Student: The target is an aldehyde-activating protein from Mesorhizobium, possibly just one domain of it, and the design is an 87-residue minibinder.

Target sequence: MPNDTRRSGSCLCGGIQFSVTGDPFRIGLCHCKDCRKASGSAFSAFAVWPLEAFETTGIVSSYGDRSFCPTCGGRVPLVRENEVEVTIGSLDEVPTEGLEPSYELWVNRREHWLQRLPAARQFEHDRVDDEPTNRTAGPISDGVETASSLPQRKSA

Starting binder: GARALAERLFAEQQEFAARRPGLVISPLATVPDDPGRDEVELFVRARGLSDEQNRRLREEFLRVAARRGLVPPTASPDRMRVRPRAQ

Where do they meet?

Tutor: Mainly along the target's strand from T57 to Y63, which pairs backbone to backbone with a binder strand. Target residues L51 to T56, G64 and V79 lie nearby. The structures, and every verdict on binding, come from computation rather than measurement.

Student: The first trial changes the binder's L to Y at position 28. Is it likely to gain or lose affinity?

Tutor: It is predicted to lose a great deal. L28, in the pairing strand, rests against the target's T56, G58 and V60. Tyrosine loses G58, and neighbouring side-chain contacts slip too. The larger ring probably fits this shallow patch poorly.

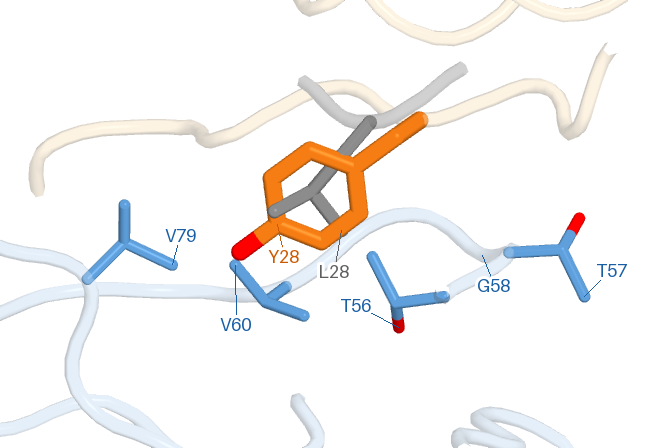
L to Y at position 28 near target T56, G58 and V60, with the old side chain gray, the new one orange and target residues blue. The close-ups each come from a single predicted structure, whose polar contacts are dashed; the text goes by what most predictions agree on, which may be fewer bonds.

Student: What do F to I at position 43 and R to H at position 47 do to affinity?

Tutor: They lower it sharply in the prediction, and no reliable bound arrangement emerges. F43, on the binder's second strand, covers the target's L51, F54, T56 and V79, while loop residue R47 forms a salt bridge with target E55. Shrinking the hydrophobic group or removing the charge could each be costly, but the new contacts are unknown.

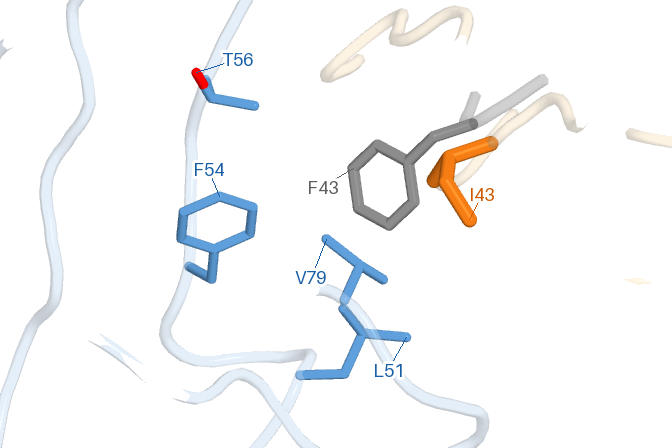
F to I at position 43, with target L51, F54, T56 and V79.

Student: Does R to N at position 45 strengthen or weaken the complex?

Tutor: It strengthens the modelled complex. On the second strand, R45 lies against the target's E52, whereas asparagine only grazes L51 and E52. Binder D51 also comes near the like-charged E52, so the contacts don't explain the gain. N45 is carried forward.

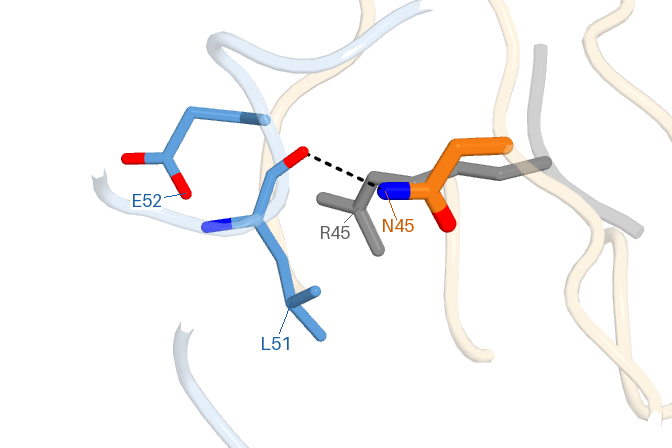
R to N at position 45, with target L51 and E52.

Student: Compared with the best design so far, does E to D at position 7 improve binding?

Tutor: No, predicted binding declines steeply. Either acid, on the binder's first helix, just brushes the target's I59. Binder P35 loses touch with target Y63, but little else accounts for so large a drop.

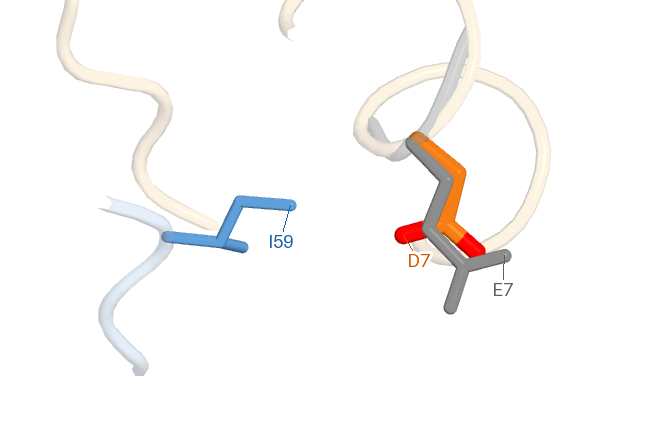
E to D at position 7, with target I59.

Student: Tighter or looser after P to R at position 27 and D to Q at position 33?

Tutor: Tighter, as modelled. Arginine has the backbone NH that proline lacks, and it pairs with the target's T56 as well as G58, while also hydrogen bonding to T57. In the binder's loop, Q33 keeps the backbone bond to target S62 and settles against S61 and S62. Extended strand pairing is a plausible cause, though neither mutation is isolated. Both stay.

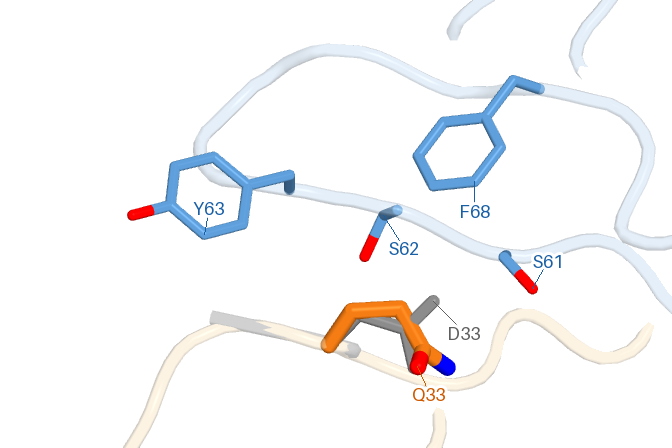
D to Q at position 33, with target S61, S62, Y63 and F68.

Student: Do F to L at position 10 and R to F at position 27 hurt binding?

Tutor: No, they are predicted to help. On the helix, F10 spans the target's T57, G58 and I59. Leucine touches only I59, but binder A6 and E7 now close onto it too. F27 keeps the backbone pairing while giving up arginine's contacts with T57. Perhaps the helix seats better. This becomes the best design so far.

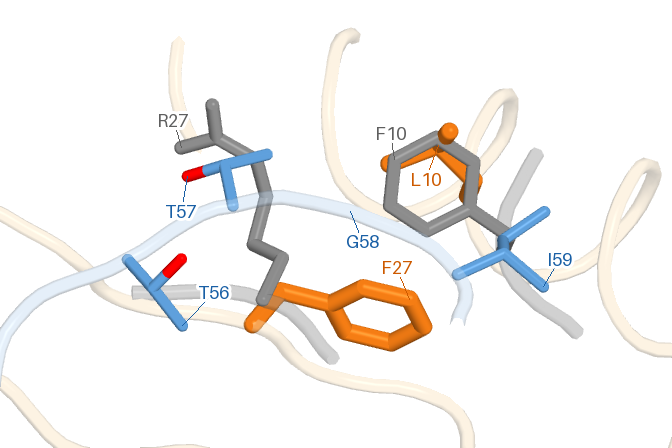
R to F at position 27 and F to L at position 10, with target T56 to I59.

Student: Would V to Y at position 31 with R to L at position 37 gain or lose affinity?

Tutor: It would likely lose affinity. Y31 keeps valine's strand pairing with the target's V60 and S62 and adds contacts with I59, V60, S61 and P70, but binder Q33 shifts from S61 toward F68. L37 loses the loop's faint touch on target G64. The ring may crowd its neighbours, though the two effects can't be separated.

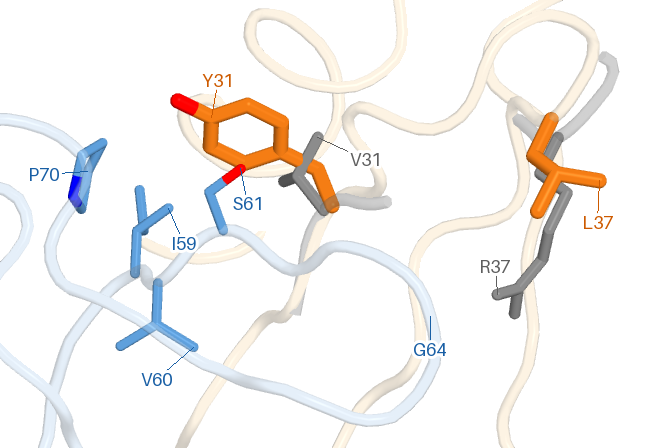
V to Y at position 31 and R to L at position 37, with target I59, V60, S61, G64 and P70.

Student: What does E to D at position 7 do now, together with I to V at position 25?

Tutor: Nothing meaningful; computed affinity holds steady. The shorter D7 draws back from the target's I59, and V25, at the start of the strand, only skims T56 and T57. D7 was costly earlier, so its effect seems to depend on the surrounding sequence. Neither is kept.

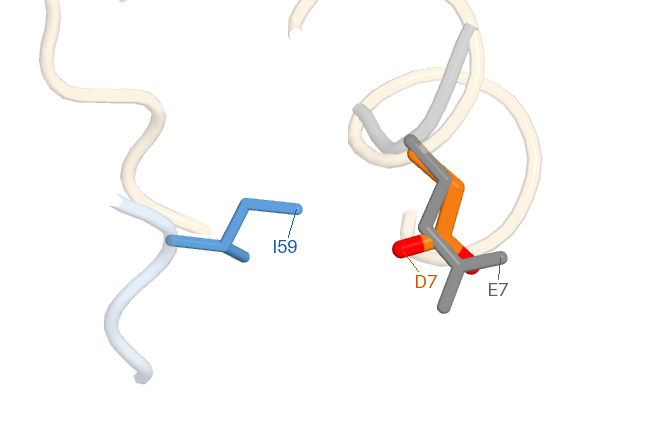
E to D at position 7, with target I59.

Student: Do A to L at position 6 and D to Y at position 34 strengthen or weaken the complex?

Tutor: They weaken it greatly, by prediction. L6 touches the target's I59 as alanine does, but binder E7 loses its contact there. In the loop, Y34 still meets target Y63 but lacks aspartate's hydrogen bond to the G64 backbone. Crowding at the helix, the missing bond or both could be responsible.

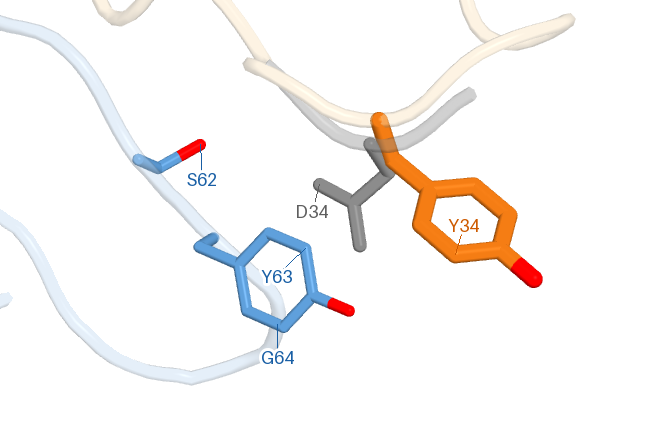
D to Y at position 34, with target S62, Y63 and G64.

Student: Does S to I at position 26 improve on the best design so far?

Tutor: No, expected binding falls a long way. In the pairing strand, S26 hydrogen bonds to the target's T56 backbone. Isoleucine lies against E55 and T56 but has no hydroxyl to offer, and binder L28 comes away from G58. The small polar side chain probably secures this end of the strand.

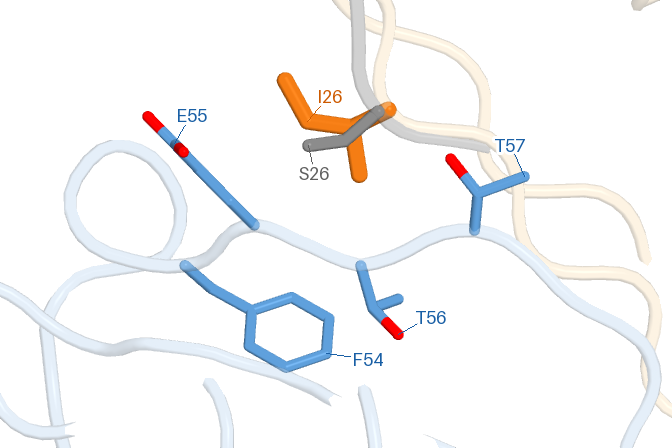
S to I at position 26, with target F54 to T57.

Student: Tighter or looser with Q to E at position 33 and R to G at position 37?

Tutor: Neither, really, in the model. E33 reproduces glutamine's contacts with the target's S61 and S62, hydrogen bonds included, as suits its similar shape. G37 gives up only a glancing touch on G64. The pair is not adopted.

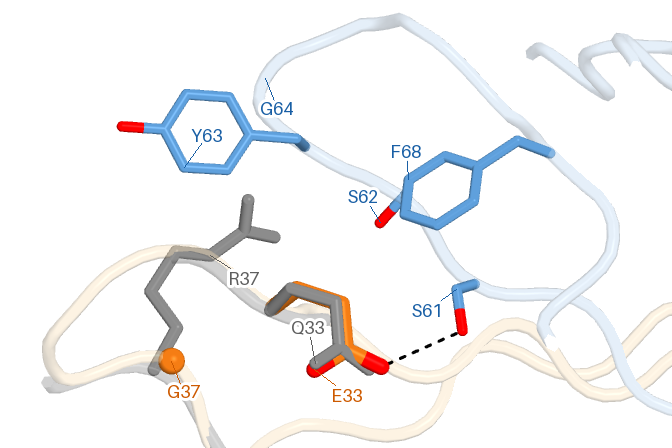
Q to E at position 33 and R to G at position 37, with target S61 to G64.

Student: Does R to A at position 3 hurt binding?

Tutor: No, predicted binding is essentially unchanged. By now R3, on the helix, only skirts the target's I59 and P70, and alanine makes no lasting contact. There seems little to lose here, and R3 stays.

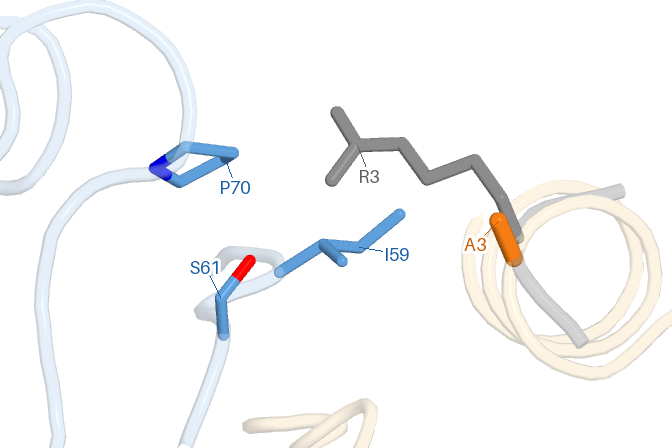
R to A at position 3, with target I59, S61 and P70.

Student: Is F to R at position 27 likely to gain or lose affinity?

Tutor: Likely to lose it heavily. Arginine keeps the backbone pairing and regains its contacts with the target's T57, yet binder L28 leaves G58 as nearby residues shift. With L10 present, phenylalanine is clearly favored, perhaps because it positions the strand better. An extra hydrogen bond need not bring a gain.

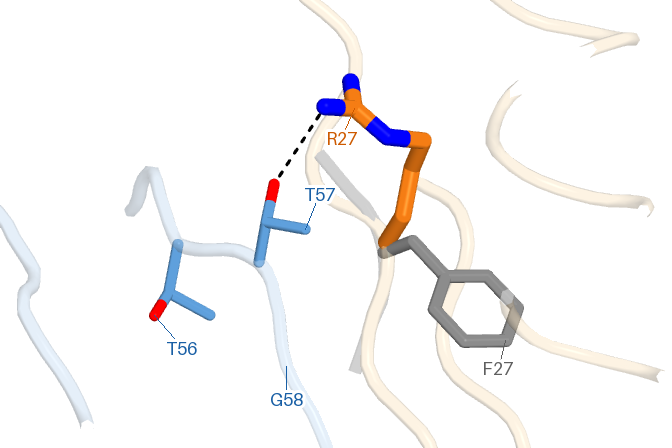
F to R at position 27, with target T56, T57 and G58.

Student: What does L to Y at position 10 do to affinity?

Tutor: Computed affinity stays about level. Tyrosine reaches the target's T57 and G58 as well as I59, much as the original phenylalanine does, with no benefit. This helix position apparently accepts either an aliphatic or an aromatic group. L10 remains.

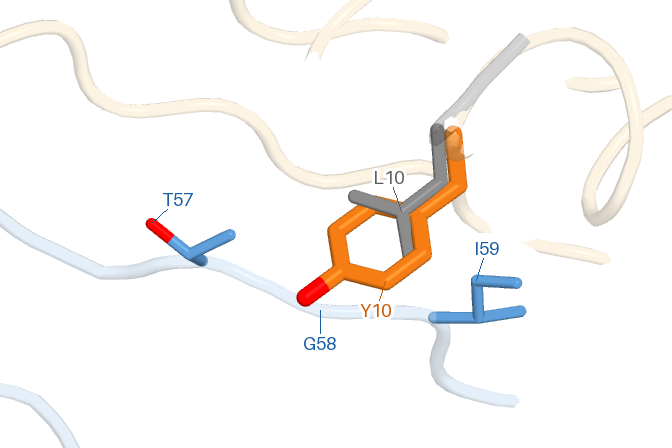
L to Y at position 10, with target T57, G58 and I59.

Student: Do L to V at position 28 and A to L at position 29 strengthen or weaken the complex?

Tutor: The modelled complex is much weaker. V28 touches the target's F54 and V60 but loses T56 and G58. L29 keeps alanine's backbone pairing and adds contact with I59. Valine may be too short for the patch, or L29 may intrude where the helix sits.

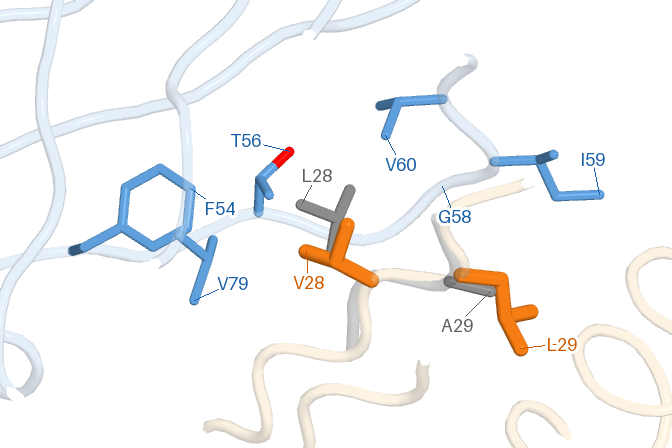
L to V at position 28 and A to L at position 29, with target F54, T56, G58, I59 and V60.

Student: Against the best design so far, do L to D at position 28 and D to I at position 34 improve binding?

Tutor: No, predicted binding drops severely. D28 retains only the target's V60 and puts a charge on a largely nonpolar patch. I34 loses both Y63 and the bond to G64, touching target L150 instead. Either could explain it, so neither is kept.

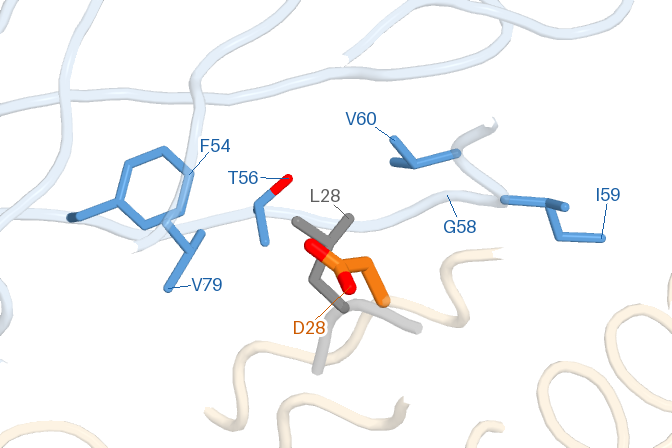
L to D at position 28, with target T56, G58 and V60.

Student: Which design is best overall?

Tutor: The one with F to L at position 10, P to F at position 27, D to Q at position 33 and R to N at position 45. It is predicted to bind far better than the start, with a confidently modelled interface.

Its sequence: GARALAERLLAEQQEFAARRPGLVISFLATVPQDPGRDEVELFVNARGLSDEQNRRLREEFLRVAARRGLVPPTASPDRMRVRPRAQ

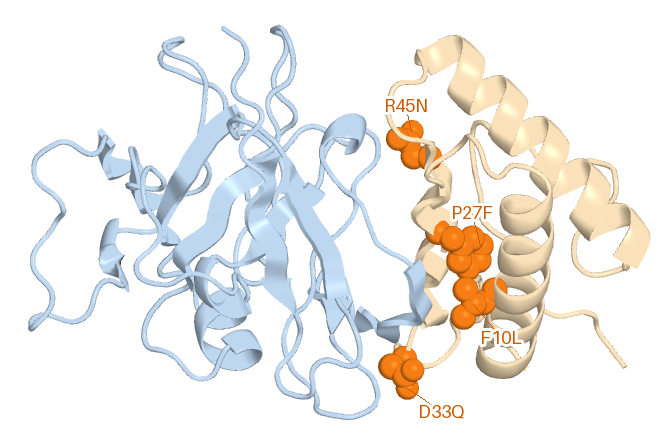
The whole final complex, with the target pale blue, the binder pale orange and side chains that differ from the start as orange spheres.

Student: So what does this target want from a binder?

Tutor: The predictions favor a strand that pairs with the target's T56, G58, V60 and S62 through the backbone of binder positions 27, 29, 31 and 33. They favor serine at 26 for its hydrogen bond, phenylalanine at 27 alongside L10, and leucine at 28 across target T56, G58 and V60. Binder 33 can be glutamine or apparently glutamate, 10 can be leucine or tyrosine against target I59, and 45 does better as asparagine than arginine.

The best design also keeps binder D34 bonded to target G64, F43 on the hydrophobic patch of L51, F54 and V79, and R47 opposite E55, although these are changed only in pairs of mutations. Binder positions 3 and 37 seem to contribute little.

The predictions argue against a bulky hydrophobic group at binder 26 and against replacing L28. Less certainly, they argue against enlarging binder A6, A29 or V31, where added bulk accompanies weaker modelled binding.